# A nanobody against a Legionella DUF2188 protein

The target is a DUF2188 domain-containing protein from Legionella, and the sequence used here may cover just one domain of it. The binder is a nanobody of 113 residues.

Target sequence: MNTNDYHVVPNNKIGGSDVKREQASRASRHFETQQKAIDAARKMSRRERTELFIHGMDGKILRRDSHGHDPVSSKG

Starting nanobody: QVQLVESGGGLVQPGRSLRLSCAASGYISRILFMAWYRQAPGKQRELVASILFNGETNYADSVKGRFTISRDNGKNTVYLQMNSLKPEDTAVYYCNVNGTDYWGQGTQVTVSS

Predicted starting complex, target first:
Amino acid sequence: MNTNDYHVVPNNKIGGSDVKREQASRASRHFETQQKAIDAARKMSRRERTELFIHGMDGKILRRDSHGHDPVSSKG
Amino acid sequence: QVQLVESGGGLVQPGRSLRLSCAASGYISRILFMAWYRQAPGKQRELVASILFNGETNYADSVKGRFTISRDNGKNTVYLQMNSLKPEDTAVYYCNVNGTDYWGQGTQVTVSS
Repeated sequence: MNTNDYHVVPNNKIGGSDVKREQASRASRHFETQQKAIDAARKMSRRERTELFIHGMDGKILRRDSHGHDPVSSKG
Repeated sequence: QVQLVESGGGLVQPGRSLRLSCAASGYISRILFMAWYRQAPGKQRELVASILFNGETNYADSVKGRFTISRDNGKNTVYLQMNSLKPEDTAVYYCNVNGTDYWGQGTQVTVSS
């Protein structure tokens, strides 16, 4: 199981959303909108072949984008 | 195939405290989100509190300052410490893991003078 997946989490204090690593204790990136956070996280997740989880305002997982298996683009 | 067992409910007087527990079992490889919901008769199930993989919490406005969600990282267990209970907190409380459609039987909390 890849335990260092990417997460897009709403920032209820300043608005917008943050991109966070599941096991990182620092180094989150803030974006003014959820869509900007998703776009950035998707690129990182695809490059590193991880899952991407998108959270709602209450923290609930709304969506999971699977990039841990990239068979078409890897031709593998 | 996720099983959730809520416990800790009961009948208490206003102003008292209760601590709820939820044990999650079955095929759960990672717990990224845990939450407590409640449902009073004739009402929709509503979010009470949630906790993310990184420890960040969220609370319904009606319980902020009174309720505390926590989890035991060594066990698939989430807790809800409920202080300063009010009659409007009366409901069946349910836990949820990862936003799935799996629900347990819930635990009844009744706050009545």

The site combines strand residues of the target (H7, V9, P10, K20, F53 and H55) with loop residues (D5, N12, E22 and the stretch from M57 to I61). Numbering runs sequentially along each chain and follows no antibody scheme. All structures here are computed, and every effect on binding is a prediction drawn from them, not a measurement.

Each design adds one or more swaps to the best nanobody so far, called the current lead, and is compared with it. Swaps always refer to the nanobody.

## CDR1 and the target's acidic pair

The first design combines R30P in CDR1 with N98Q and G99T in CDR3. Its predicted interface is likely worse than that of the starting nanobody. Originally, R30 forms salt bridges with the target's D5 and E22, N98 rests against target I61, and G99 grazes target K60. The variant cannot be placed on the target with confidence, so its contacts are unknown. Proline removes a charge and constrains the backbone, but any of the three swaps could contribute. None is kept.

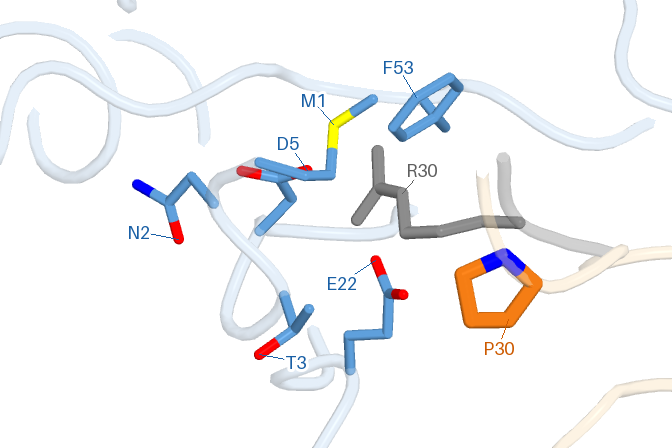
R30P near target D5, E22 and F53, with the variant laid onto the earlier design's pose; in the close-ups the old side chain is gray, the new one orange and target residues blue. In every panel, a dashed line is a polar contact in that particular model; the text goes by what most predictions agree on, which may be fewer bonds.

Following R30S alone, the complex is predicted to be less stable. Again, no reliable binding arrangement emerges. Arginine carries a positive charge on a long side chain, whereas serine is short and neutral, so losing the salt bridges to target D5 and E22 is a reasonable explanation. The starting nanobody remains the current lead.

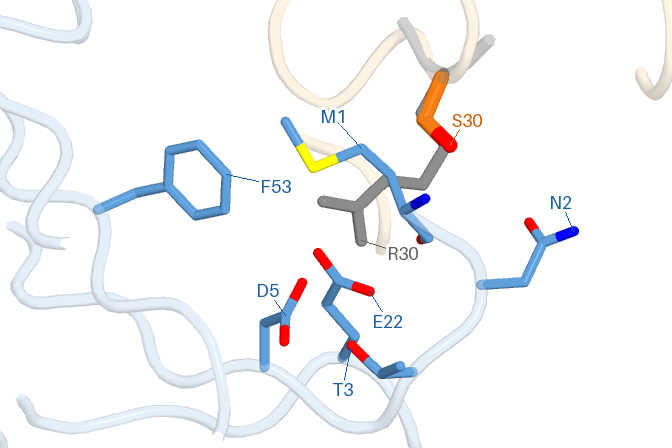
R30S, with target D5, E22 and F53 among the residues drawn.

## CDR2 and position 33

The F53W variant, changed in CDR2, should bind more tightly than the current lead, according to the prediction. The nanobody's phenylalanine lies against target H7 and E22. Tryptophan keeps both, reaches target V9 and forms a hydrogen bond to the backbone of E22. Its larger ring system and its NH donor, which phenylalanine lacks, probably account for the gain. F53W is carried forward.

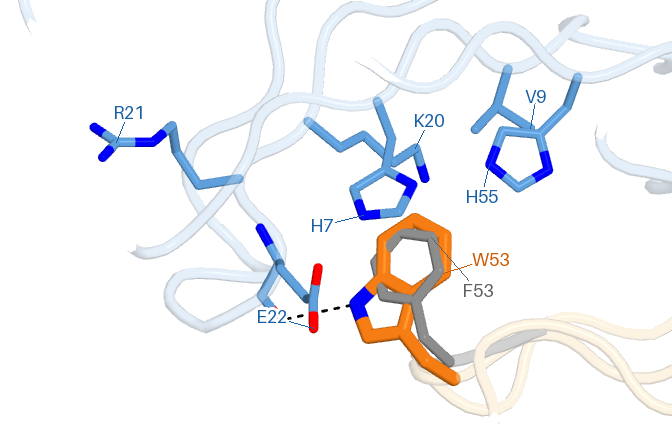
F53W beside target H7, V9, K20 and E22.

If F33Y in CDR1 and N54F in CDR2 are made together, the nanobody is expected to bind better. Y33 covers target G59 and K60 just as F33 does. The visible change is at position 54, where asparagine only brushes target K20 but phenylalanine settles against both V9 and K20. An aromatic ring suits a valine and the hydrocarbon stem of a lysine.

Meanwhile, the nanobody's L52 loses contact with V9, and its E56 loses a salt bridge to K20. The new packing may outweigh these losses, although neither swap is tested alone. Both enter the current lead.

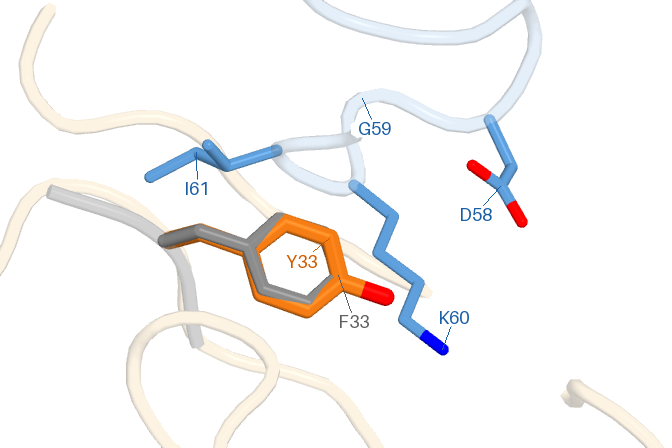
F33Y beside the target loop of D58, G59, K60 and I61.

Next come Y33W in CDR1 and E56M in CDR2: a probable improvement in predicted binding. W33 stays against target G59 and K60 and adds a hydrogen bond to the backbone of target D58. E56, already without its salt bridge, only skims target V9 and P10, while methionine makes a proper contact with P10. A flexible nonpolar chain is a plausible partner for a proline ring. This design cannot separate the two effects, and both swaps are kept.

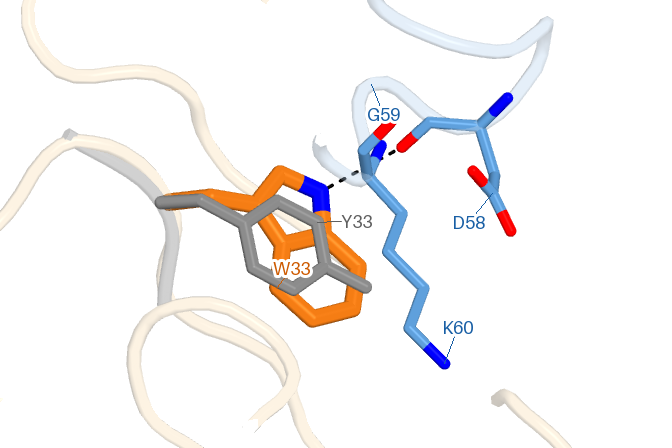
Y33W with target D58, G59 and K60.

## The CDR loops across the strand face

R30M with L32F, both in CDR1, leaves the nanobody a much weaker binder in the model. Methionine still touches target E22, but gives up arginine's salt bridges to D5 and E22 and its contact with target F53. Removing a positive charge from near the target's R64 evidently does not compensate.

L32 nestles among target H7, E22, F53 and I61; phenylalanine trades E22 for H55. Elsewhere, the nanobody's M56 moves from target P10 to V9, and its N58 gains a hydrogen bond to target N12. Lost charge pairing and a shifted fit may both matter. The current lead stands.

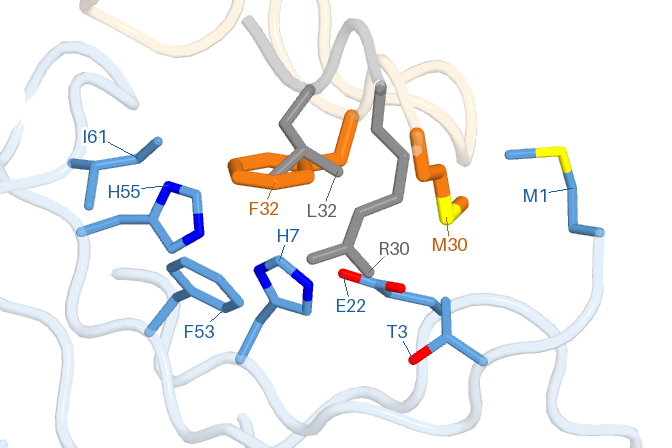
L32F and R30M, with target H7, E22, F53, H55 and I61.

For R30K in CDR1, L52M in CDR2 and G99A in CDR3, the predicted interface is likely far worse than that of the current lead. Lysine preserves the salt bridges to target D5 and E22, and touches target M1 in place of F53. M52 keeps leucine's contact with target G59 and adds V9 and H55, while A99 sits more firmly against target K60 than glycine does.

These contacts do not explain the drop. They do show that a positive charge at position 30 is no guarantee of a favorable prediction. All three swaps are discarded.

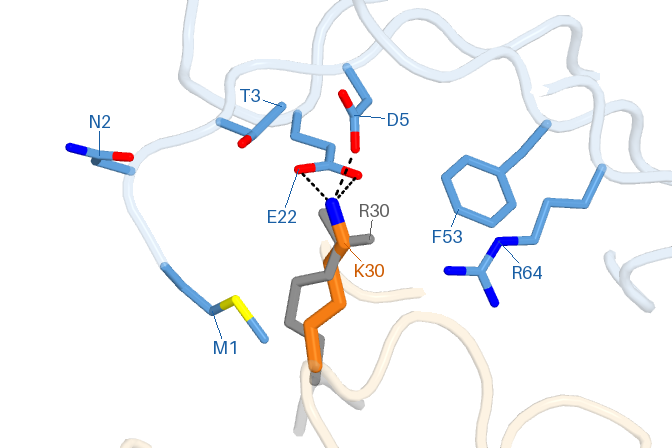
R30K near target M1, D5, E22, F53 and R64.

Following L52I and F54W in CDR2 and G99P in CDR3, the modelled complex is much less stable. I52 still meets target G59, W54 still meets V9 and K20, and P99 leans on target I61 where glycine grazes K60. The losses appear at unchanged positions: the nanobody's L32 leaves target H7 and F53, and its M56 leaves P10. Altered branching, a larger ring or a stiffer loop may displace the nanobody, but the cause is not isolated. The current lead is unchanged.

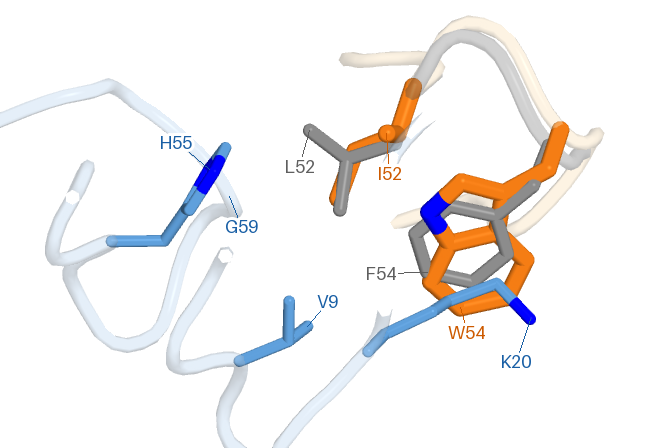
F54W and L52I beside target V9, K20, H55 and G59.

The variant with L32Y in CDR1 and T57Q in CDR2 is predicted to bind far less tightly than the current lead. Tyrosine retains leucine's neighbors, target H7, E22, F53 and I61, and adds hydrogen bonds to D5 and E22. Q57 loses threonine's faint contact with target N12. The nanobody's N98 picks up I61, and its R30 no longer sits close to target R64.

Most of this looks favorable, so the contacts give no clear reason for the result. One possibility is that leucine's space fits an aromatic ring poorly. Neither swap is kept.

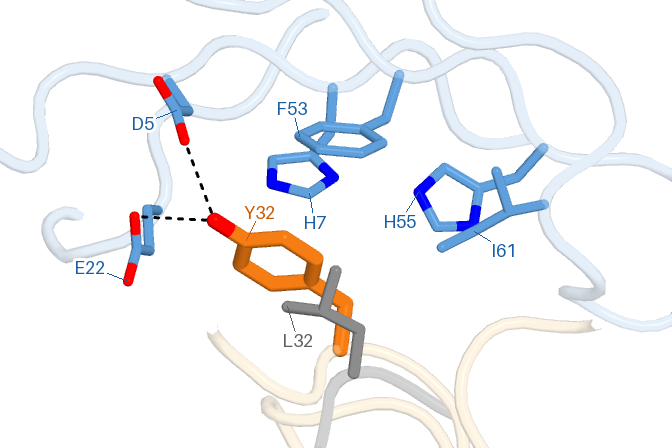
L32Y among target D5, H7, E22, F53 and I61.

## The target loop from D58 to I61

If W33Y is made alone in CDR1, the nanobody is expected to bind about equally well. Tyrosine loses the hydrogen bond to the backbone of target D58 but still covers G59 and K60. That bond therefore seems to add little, which suggests that E56M supplies most of the earlier gain from Y33W with E56M. The current lead keeps W33.

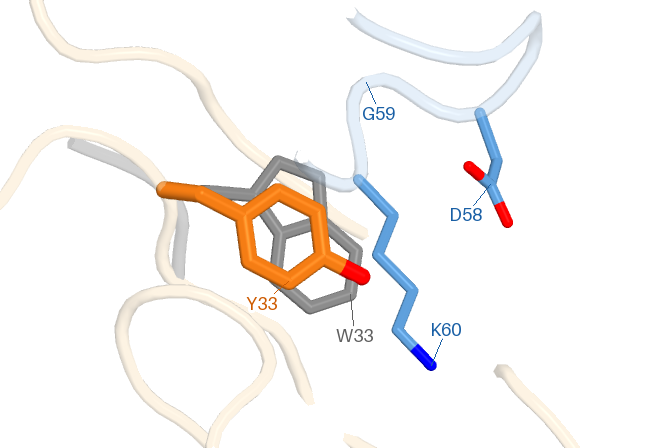
W33Y next to target D58, G59 and K60.

Now take W33Y with M34S in CDR1 and G99S in CDR3: a probable improvement in modelled binding. Y33 again gives up the D58 hydrogen bond, but here touches target I61 as well as G59 and K60. Position 34 has no steady target contact as either methionine or serine. Where glycine merely grazes K60, S99 fits against K60 and I61 and hydrogen-bonds to the I61 backbone. The nanobody's R30 is also no longer close to target R64.

Since W33Y alone changes little, the small polar serine at 99 is an attractive explanation, although an indirect effect of M34S cannot be excluded. All three swaps pass into the current lead.

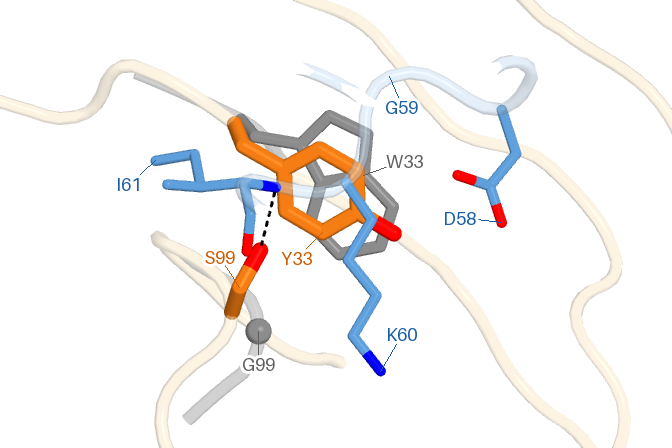
W33Y and G99S along target D58, G59, K60 and I61.

S50K in CDR2 leaves the nanobody a much weaker predicted binder. Serine hydrogen-bonds to the backbone of target D58; lysine touches D58 but forms neither that bond nor a salt bridge. The nanobody's W53, M56 and N58 also lose their contacts with target K20, P10 and D58, respectively. The long side chain probably pushes CDR2 out of position, so a nearby acid is not enough reason to add a positive charge. S50 stays.

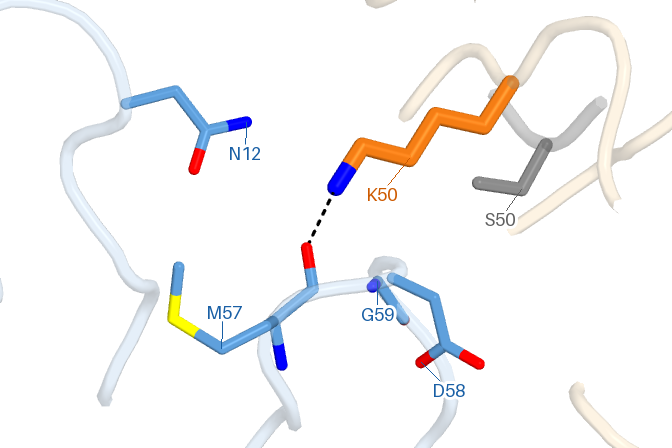
S50K near target N12, M57, D58 and G59.

With L32F and Y33L in CDR1, the computed interface is likely far worse than that of the current lead. F32 has the same target neighbors as leucine, while L33 keeps G59 and I61 but loses K60. The nanobody's framework residue L47 now touches K60, its L52 leaves G59, and its M56 shifts from P10 to V9. A poorer fit at 32, loss of the flat ring at 33, or both could be responsible. The pair is dropped.

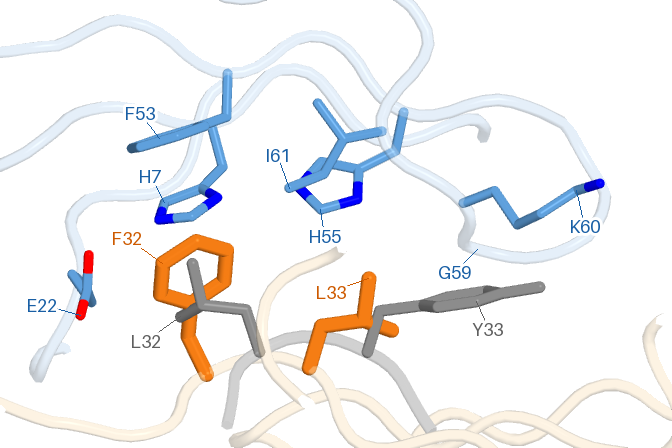
L32F and Y33L with target H7, E22, F53, G59, K60 and I61.

Following Y33E in CDR1 and S99I in CDR3, the complex is predicted to be much less stable. Glutamate touches target K60 without forming a salt bridge, and loses tyrosine's contacts with G59 and I61. Isoleucine stays against K60 and I61, but has no hydroxyl, and the hydrogen bond to the I61 backbone disappears. Either loss could weaken the hold on this loop. The current lead keeps Y33 and S99.

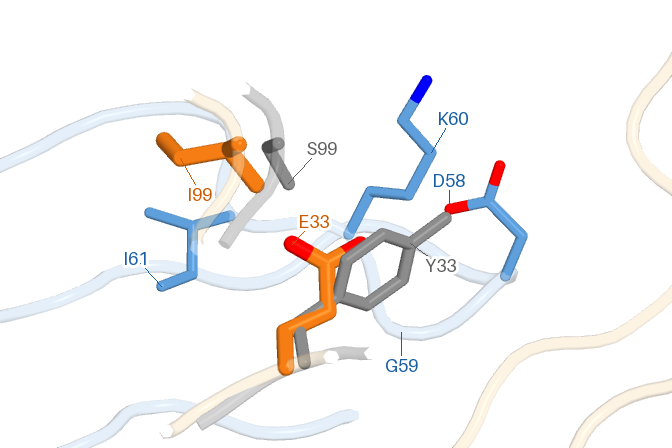
Y33E and S99I beside target G59, K60 and I61.

## Position 32 and its neighbors

The L32A variant, changed only in CDR1, should bind far less tightly by prediction. Alanine hardly reaches target H7 and E22 and loses target F53 and I61 altogether. The nanobody's R30 gains a contact with target T3, while its M56 leaves P10. This single swap shows that the position matters, probably because leucine fills a partly hydrophobic space that a methyl group leaves empty. L32 is retained.

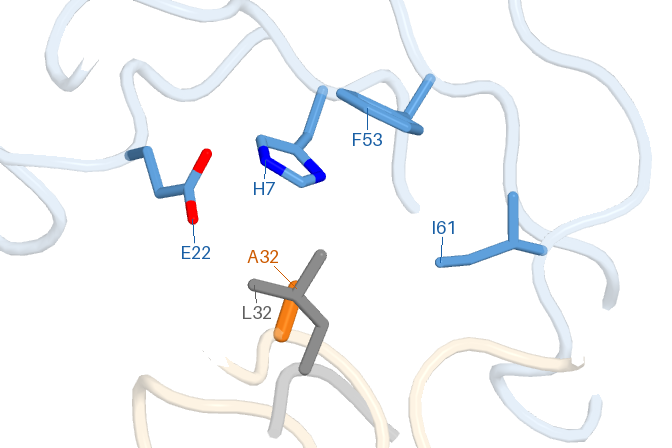
L32A among target H7, E22, F53 and I61.

If L32V and Y33F in CDR1 are made with F54W in CDR2, the nanobody is expected to bind much worse. Valine keeps target H7 but loses E22, F53 and I61. F33 and W54 preserve the contacts of the residues they replace, while the nanobody's M56 again leaves target P10. The shorter side chain at 32 is the most visible suspect, though the other swaps may contribute. None is carried forward.

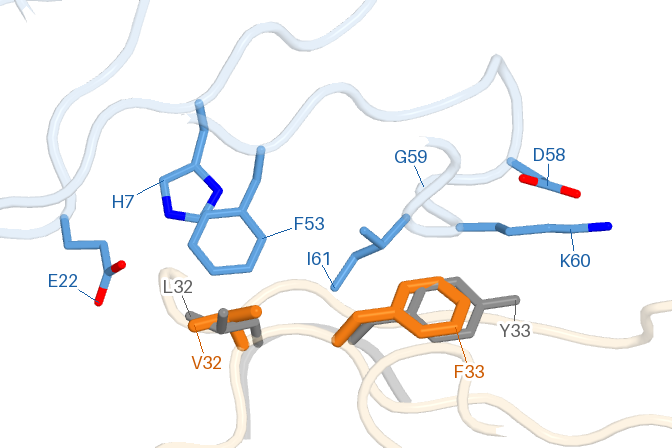
Y33F and L32V with target H7, E22, F53 and the D58 to I61 loop.

## The assembled interface

The best design overall is the lead formed by W33Y, M34S and G99S. Relative to the start, it carries F33Y, M34S, F53W, N54F, E56M and G99S. It is predicted to bind far better than the starting nanobody, and its interface is modelled with confidence.

Final nanobody: QVQLVESGGGLVQPGRSLRLSCAASGYISRILYSAWYRQAPGKQRELVASILWFGMTNYADSVKGRFTISRDNGKNTVYLQMNSLKPEDTAVYYCNVNSTDYWGQGTQVTVSS

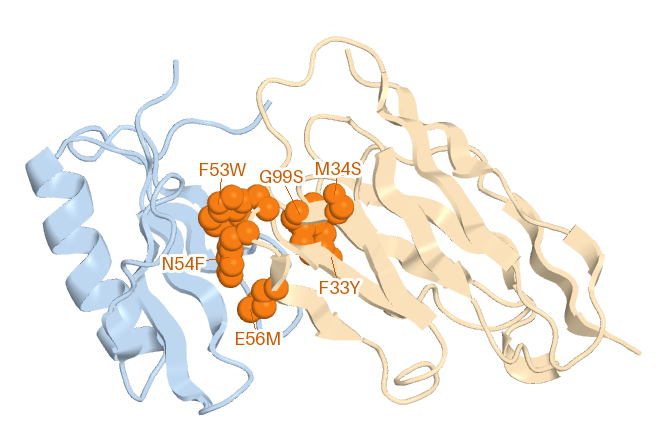
The whole final complex, with the target pale blue, the nanobody pale orange and side chains that differ from the start as orange spheres.

## What this target wants

In CDR1, the predictions favor arginine at 30, paired with target D5 and E22, and leucine at 32, fitted among target H7, E22, F53 and I61. Position 33 suits an aromatic ring over target G59 and K60, with tyrosine and tryptophan about equal.

In CDR2, they favor tryptophan at 53, which combines packing with a hydrogen bond to the target's E22 backbone. Phenylalanine at 54 covers target V9 and K20, and methionine at 56 meets P10. Small polar side chains suit the target's loop backbone, with serine at 50 bonding to D58 and serine at 99, in CDR3, to I61. The nanobody's L47 and N58 against target D58, and L52 against G59, complete the interface.

The clearest things to avoid, by prediction, are serine at 30, alanine at 32 and lysine at 50. Other replacements at 30 and 32, nonaromatic residues at 33 and tryptophan at 54 also fare poorly, though only in combination with further swaps. Extra contacts alone are an unreliable guide: the predictions favor side chains that fit their own space while leaving the rest of the interface seated.